# Nanobody design against a Crocosphaera DUF1508 protein

The target is a DUF1508 domain-containing protein from Crocosphaera.

Target sequence: MSSFRVHSLIVCPKHLLLVFYTDRRAYQFRVVNNQGKIFGTTEIFYTENAAENAARKCLVEQNL

Starting nanobody sequence: EVQLVESGGRLVRTGGSLRLSCAASGSTSSTLFIGWFRQAPGKEREVVALIDLDSDRTWHADFVKGRFTISRDNAKNTVYLQMNSLKPEDTAVYYCAALDPEENRVYWGQGTQVTVSS

Modelled complex:
Amino acid sequence: MSSFRVHSLIVCPKHLLLVFYTDRRAYQFRVVNNQGKIFGTTEIFYTENAAENAARKCLVEQNL
Amino acid sequence: EVQLVESGGRLVRTGGSLRLSCAASGSTSSTLFIGWFRQAPGKEREVVALIDLDSDRTWHADFVKGRFTISRDNAKNTVYLQMNSLKPEDTAVYYCAALDPEENRVYWGQGTQVTVSS
């Protein structure tokens, strides 16, 4: 059973931004590109905005 | 390990309808989404629709909104894509995918060809 619960999902033509609520009242993000590669780390964030900002920064760094 | 088998792709006329099926098997305990991607000739693969297996929330790409609907049958471990009002630009290989963000993995099916004729 996944410990991730989806807080928000943003879908663009070439990628997905996923922000997850975890059991410890924290957030993580993942970015999935159109080739099926998943980006993101085990880094946790304590607000949804921080996780989302990190996800969007990841998009820029991956030229998405 | 997740295994995905798509079916239902075929030739249809513009304005027609088609339903794709994706049968999932194997260890799905950490899979969070199952969804549909497509790749048209000469184009990059793109997201079509996703369903959240925990909540049954769905998302559809803007280019298919109102025409395509993702759904699932929990009893049969099957996810569907109902495609209505088909257009020639919907011609593509459609892939089922299972997304496991916790394990940083995406599992793909073999694809099923959809061809929409004018």

All structures and outcomes described here are computed predictions, untested by experiment.

## CDR1 and the neighboring loops

The first design makes the binder changes S29I and R57M. In the starting template, S29 in CDR1 forms main-chain hydrogen bonds with target M1 and S2, while R57 in CDR2 grazes target V6. Checked in silico, the pair looks like a downgrade. I29 only brushes target M1 and S2, M57 makes no lasting contact, and binder E102 loses its hydrogen bonds to target S3. Looser attachment to the target's N-terminus may explain the decline.

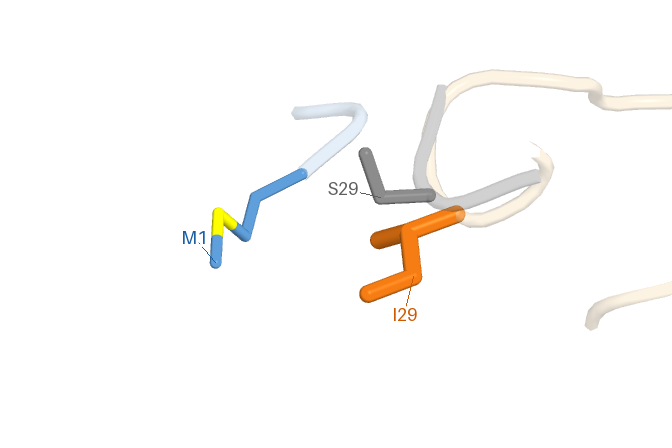
S29I beside target M1, with the old side chain in gray, the new one in orange and the target in blue. These views use one predicted model apiece and draw its polar contacts as dashes; only those that persist from model to model count as bonds in the text.

The next design combines L32F and R105G. L32 in CDR1 rests against target V6 and F20, and R105 in CDR3 lightly touches target I38. The resulting interface is predicted to be less stable. F32 meets target F4 instead, G105 stays marginal, and binder S29 and E102 lose their hydrogen bonds to target S2. The ring may fit poorly in leucine's space, although glycine could also loosen CDR3.

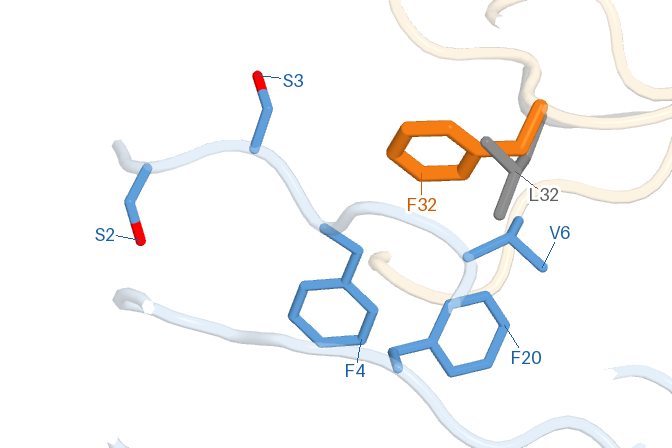
L32F with target S2, S3, F4, V6 and F20.

T31I alters a CDR1 residue that has no persistent target contact. Predicted binding resembles that of the template. I31 is equally unengaged, so its added hydrophobic surface probably has nothing to cover. Binder P101 loses its packing against target R30 at no apparent cost.

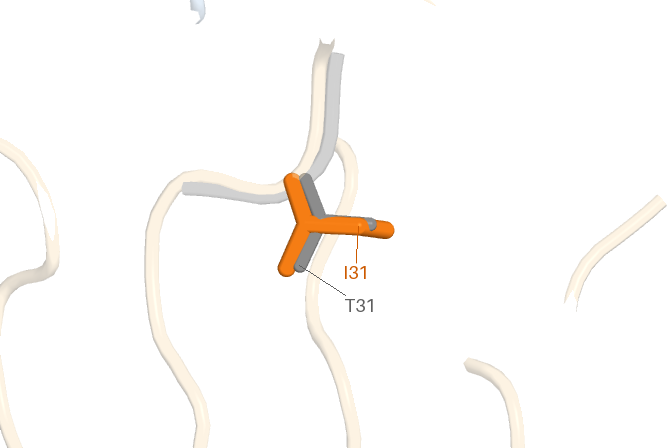
T31I, with no target residue close enough to draw.

E103R and N104Q change adjacent CDR3 residues. E103 has no stable partner on the target, whereas N104 hydrogen-bonds to target R30. In silico, the pair looks like a wash. R103 remains free, which may be why the charge reversal is tolerated. The longer Q104 trades the hydrogen bond for packing against target R30 and I38.

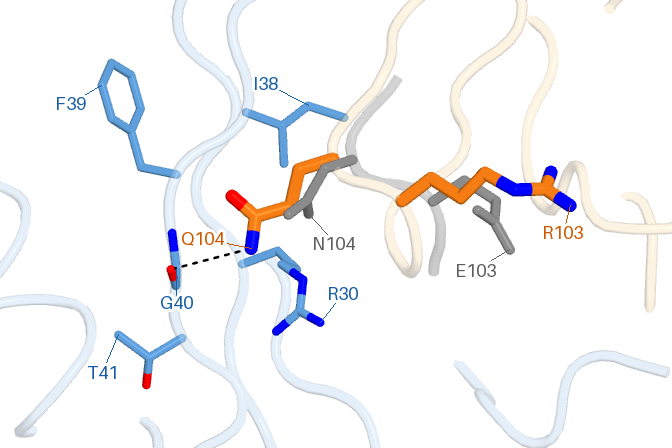
E103R and N104Q with target R30, I38, F39, G40 and T41.

L32W is paired with P101G. L32 contacts target V6 and F20, while P101 in CDR3 lies against target F20 and R30 and hydrogen-bonds to the latter through its backbone. The modelled interface is less stable than the template's. The binder cannot be placed reliably, so new contacts are unknown. Crowding by tryptophan and the loss of proline's rigidity are both possible causes.

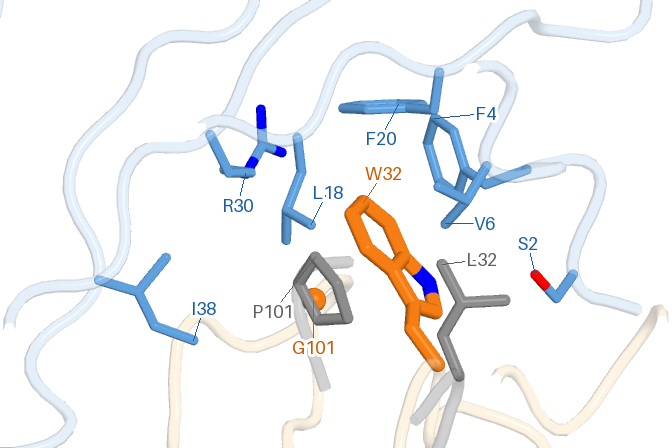
L32W and P101G with target residues including F4, V6, L18, F20 and R30.

## Contacts around target V6, L9 and V11

W59M replaces a CDR2 tryptophan that covers target L9 and V11. The variant's computed binding is similar to the template's. M59 reaches the same residues, suggesting that this aliphatic patch accepts a flexible hydrophobic side chain as readily as an aromatic one.

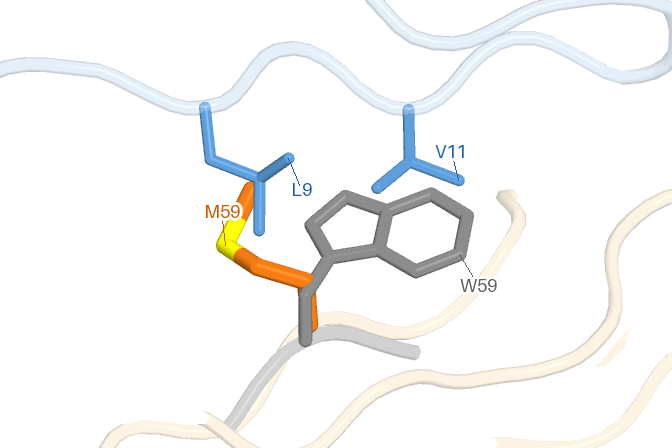
W59M with target L9 and V11.

Another design introduces F33K and R57S. F33 in CDR1 sits against target V6 and L18, and R57 only skims target V6. Computationally, this looks like a large downgrade. No dependable binding arrangement emerges. A likely cause is the placement of a charged lysine against nonpolar strand residues, where it would shed water without compensation, but a contribution from R57S cannot be excluded.

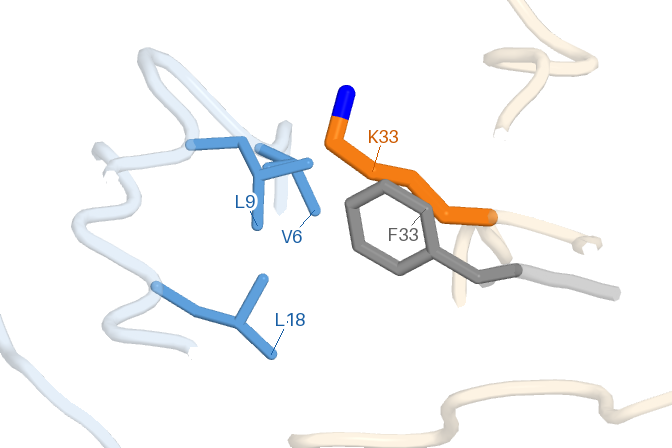
F33K with target V6, L9 and L18.

## CDR3 and the strands around target R30 and I38

L99I and V106N alter CDR3 where L99 contacts target V32 and V106 contacts target G36 and I38. The interface is expected to be less stable after these changes. I99 leaves target V32 and only grazes I38. N106 retains valine's contacts and adds a hydrogen bond to the target G36 backbone, but binder N104 loses its bond to target R30. The new bond apparently does not repay these losses.

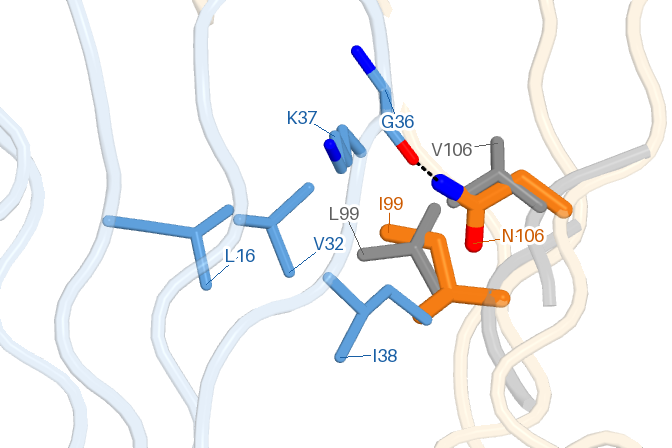
L99I and V106N with target L16, V32, G36, K37 and I38.

P101L and N104Q replace the proline lying on target F20 and R30 and the asparagine bonded to R30. Predicted binding is on a par with the template. L101 keeps the backbone bond to target R30 and reaches L18, while Q104 contacts target R30 and I38 and bonds to the G40 backbone. Binder L32 loses target V6 and F20, which may cancel the gains.

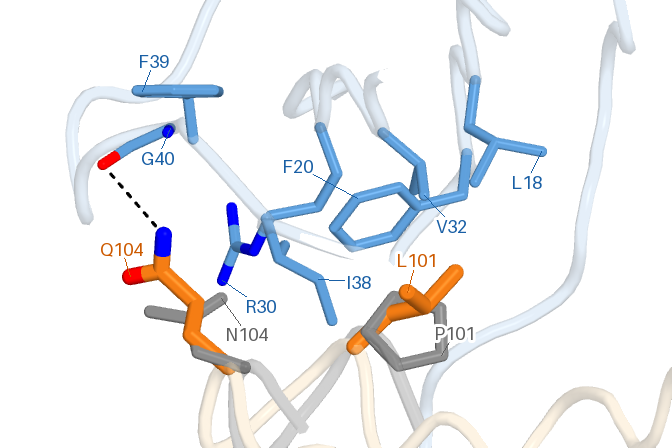
P101L and N104Q with target residues including L18, F20, R30, I38 and G40.

P101A and N104D change the same partners of target R30. The in silico comparison shows little difference. A101 contacts target F4 and F20, and D104 forms a salt bridge with target R30. Charge pairing suits that arginine, but the loss of hydrogen bonds from binder S29 and E102 to target S2 and S3, respectively, may offset it.

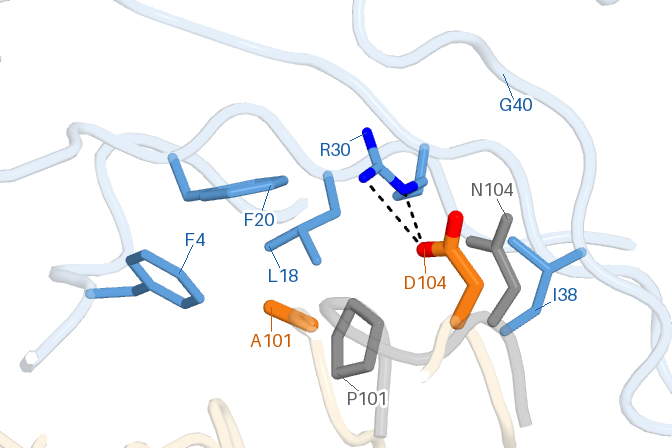
P101A and N104D with target F4, L18, F20, R30, I38 and G40.

P101L next accompanies R105Y, replacing the proline against target F20 and R30 and an arginine at the edge of target I38. The modelled interface is about as stable as before. L101 contacts target L18, R30 and I38, while Y105 remains peripheral. Binder L32 again loses target V6 and F20, suggesting that leucine at 101 redistributes packing without improving it.

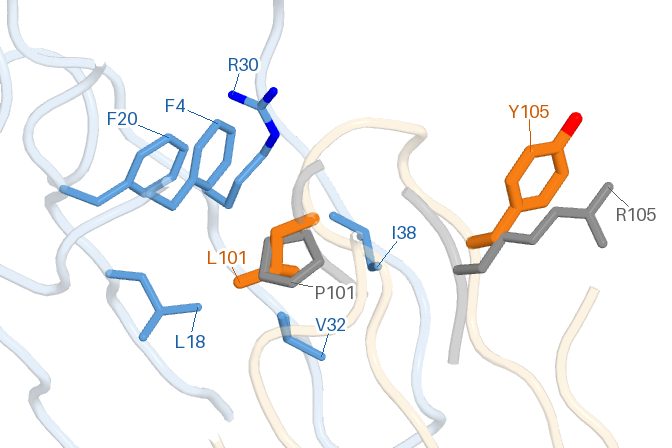
P101L and R105Y with target F4, L18, F20, R30, V32 and I38.

## CDR2 and CDR3 across the strand face

D52I is combined with L99I. D52 in CDR2 makes only glancing contact with target V6, and L99 rests on target V32. Predicted binding surpasses that of the template, and this design becomes the new template. I52 settles against target V6, and I99 spans target L18, V32 and I38. Replacing a carboxylate with a hydrocarbon plausibly suits the neighboring valine. Neither change is isolated, however, and I99 made little contact alongside V106N, so its fit appears to depend on context.

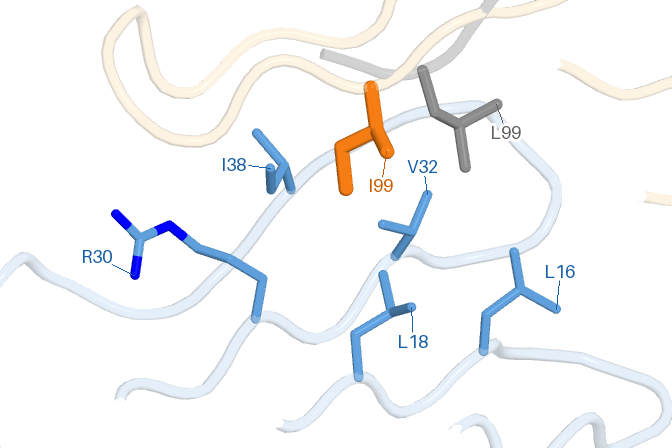
L99I with target L16, L18, R30, V32 and I38.

P101W is then made alone. In this template, P101 touches target F4, F20 and R30. Evaluated in silico, the change looks like an upgrade, and it is carried forward. W101 preserves the backbone bond to target R30 and lies across F20 and T22. The broad indole ring probably helps by covering strand surface beyond proline's reach.

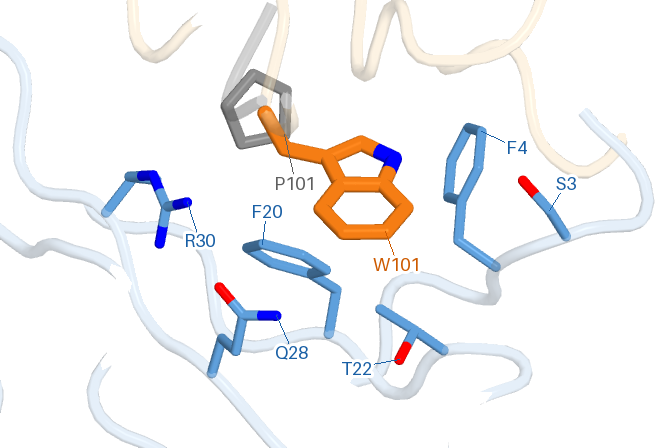
P101W with target S3, F4, F20, T22, Q28 and R30.

E102R and V106T follow. E102 now only brushes target R24, while V106 lies against target G36 and I38. The interface is predicted to be more stable, and both changes enter the template. R102 forms a salt bridge with target D23, despite the nearby positive charge of target R24. T106 stays against target G36 and hydrogen-bonds to its backbone. Either change could be responsible, although the earlier V106N design shows that a bond to G36 does not guarantee a gain.

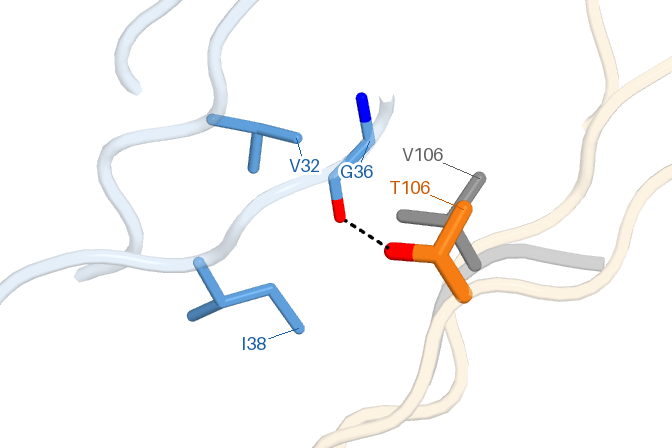
V106T with target V32, G36 and I38.

I52R and N104L change both loops. I52 contacts target V6 and L9, and N104 hydrogen-bonds to target R30 while touching I38 and T42. Computed binding trails far behind the template's. The binder's position is too uncertain to assign contacts. Arginine brings charge to a hydrophobic patch, and leucine's side chain cannot form a hydrogen bond, so either or both may be at fault.

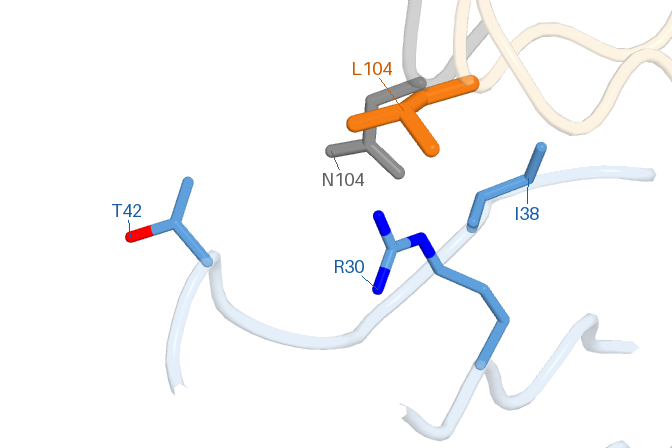
N104L with target R30, I38 and T42.

## Contacts around target F4, V6 and F20

W101L replaces the ring that lies on target F4, F20 and T22. In silico, it looks like a major downgrade. L101 touches target F4, F20 and R30 but loses T22 and the backbone bond to R30. The salt bridge from binder R102 to target D23 also disappears. Earlier designs with leucine here only matched those with proline, consistent with tryptophan offering coverage and loop positioning that smaller residues lack.

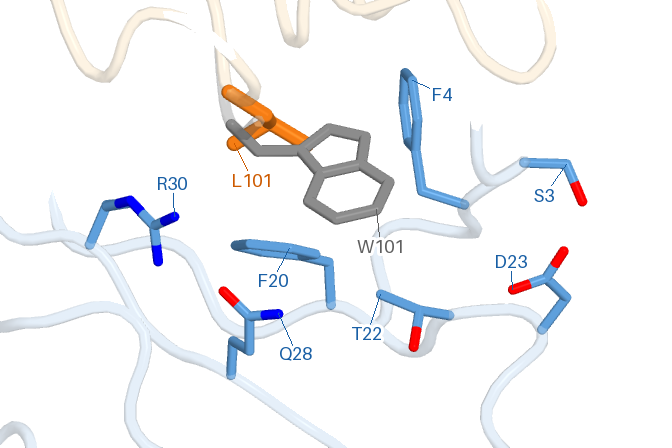
W101L with target S3, F4, F20, T22, D23, Q28 and R30.

L32M changes the CDR1 leucine now seated against target F4 and F20. The predicted interface is much less stable. M32 holds no lasting contact, and the binder shifts, losing the bond from its S29 to target S3 and the salt bridge from its E44 to target K14. Methionine is also hydrophobic, so leucine's compact, branched shape probably matters here.

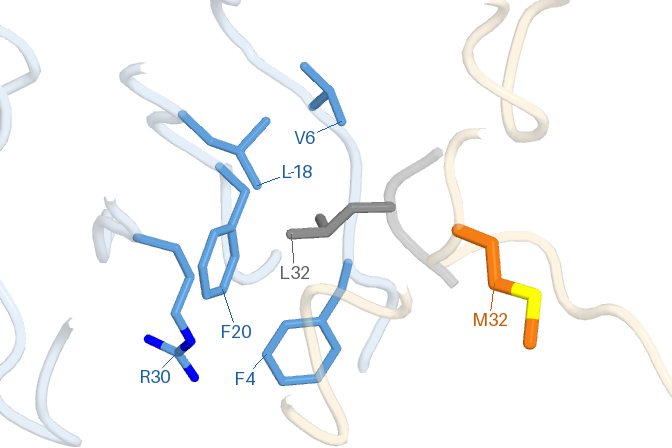
L32M with target F4, V6, L18, F20 and R30.

R57F replaces an arginine that, in this template, hydrogen-bonds to the target V6 backbone. Binding is expected to be much like the template's. F57 only skims target L9, while binder L50 gains contact with target L16. The arginine's bond appears dispensable, or is balanced by the new packing.

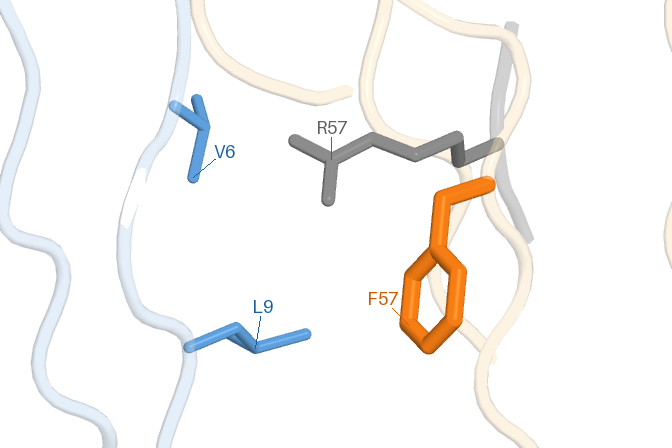
R57F with target V6 and L9.

D54L is paired with W101L. D54 in CDR2 touches target F4 and R5 and bonds to the V6 backbone, while W101 covers target F4, F20 and T22. The computed result looks like a large downgrade. The binder shifts, L54 retains only target F4, and L101 again loses target T22 and the bond to R30. W101L alone is already very costly, so the effect of D54L remains unclear.

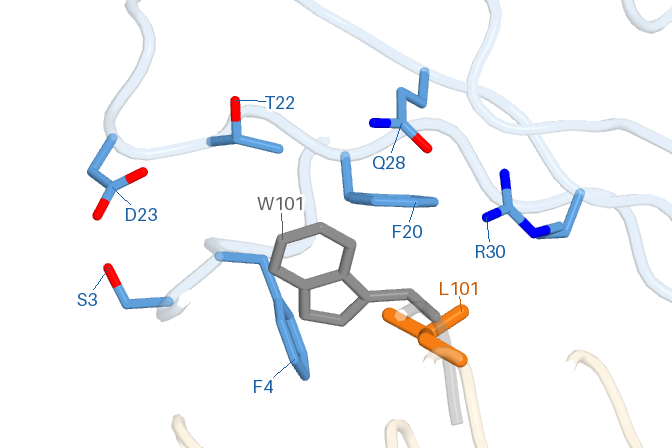
W101L, in the design that also has D54L, with target residues including F4, F20, T22 and R30.

## The whole interface

The best design carries D52I, L99I, P101W, E102R and V106T. It is predicted to bind far better than the starting nanobody, and its interface is modelled with confidence.

Final nanobody sequence: EVQLVESGGRLVRTGGSLRLSCAASGSTSSTLFIGWFRQAPGKEREVVALIILDSDRTWHADFVKGRFTISRDNAKNTVYLQMNSLKPEDTAVYYCAAIDWRENRTYWGQGTQVTVSS

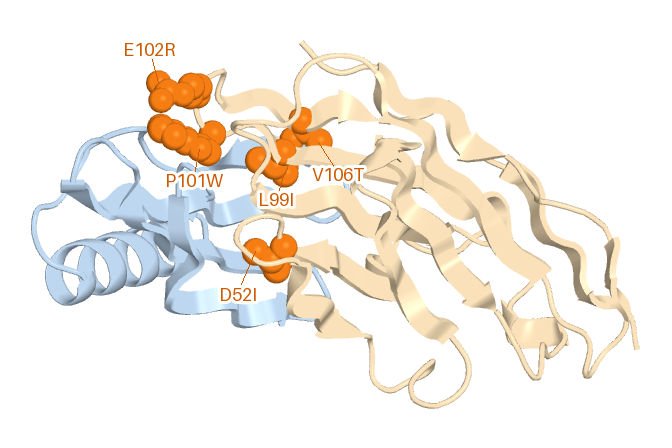
The final complex, with the target in pale blue, the binder in pale orange and side chains that differ from the start as orange spheres.

The predictions favor a binder that covers the target's hydrophobic strand face with closely fitting side chains. The clearest preferences, each supported by a single change, are a large aromatic tryptophan at binder 101, over target F4, F20 and T22, and a branched leucine at binder 32, against target F4 and F20. Paired changes also support phenylalanine at 33 against target L16 and L18, isoleucine at 52 against target V6 and L9, and, less clearly, isoleucine at 99 against target I38.

Around this core, the favored design places polar residues where they have partners: binder R102 with target D23, N104 with target R30, and T106 with the target G36 backbone. Binder position 59 accepts tryptophan or methionine, and 104 accepts glutamine or aspartate in paired changes. The changes T31I, R57F, E103R and R105Y occur in designs with little predicted difference.

The predictions argue against shrinking binder W101 or replacing L32, even with another hydrophobic residue. With less certainty, they also disfavor positive charge at 33 or 52 and a nonpolar side chain at 104.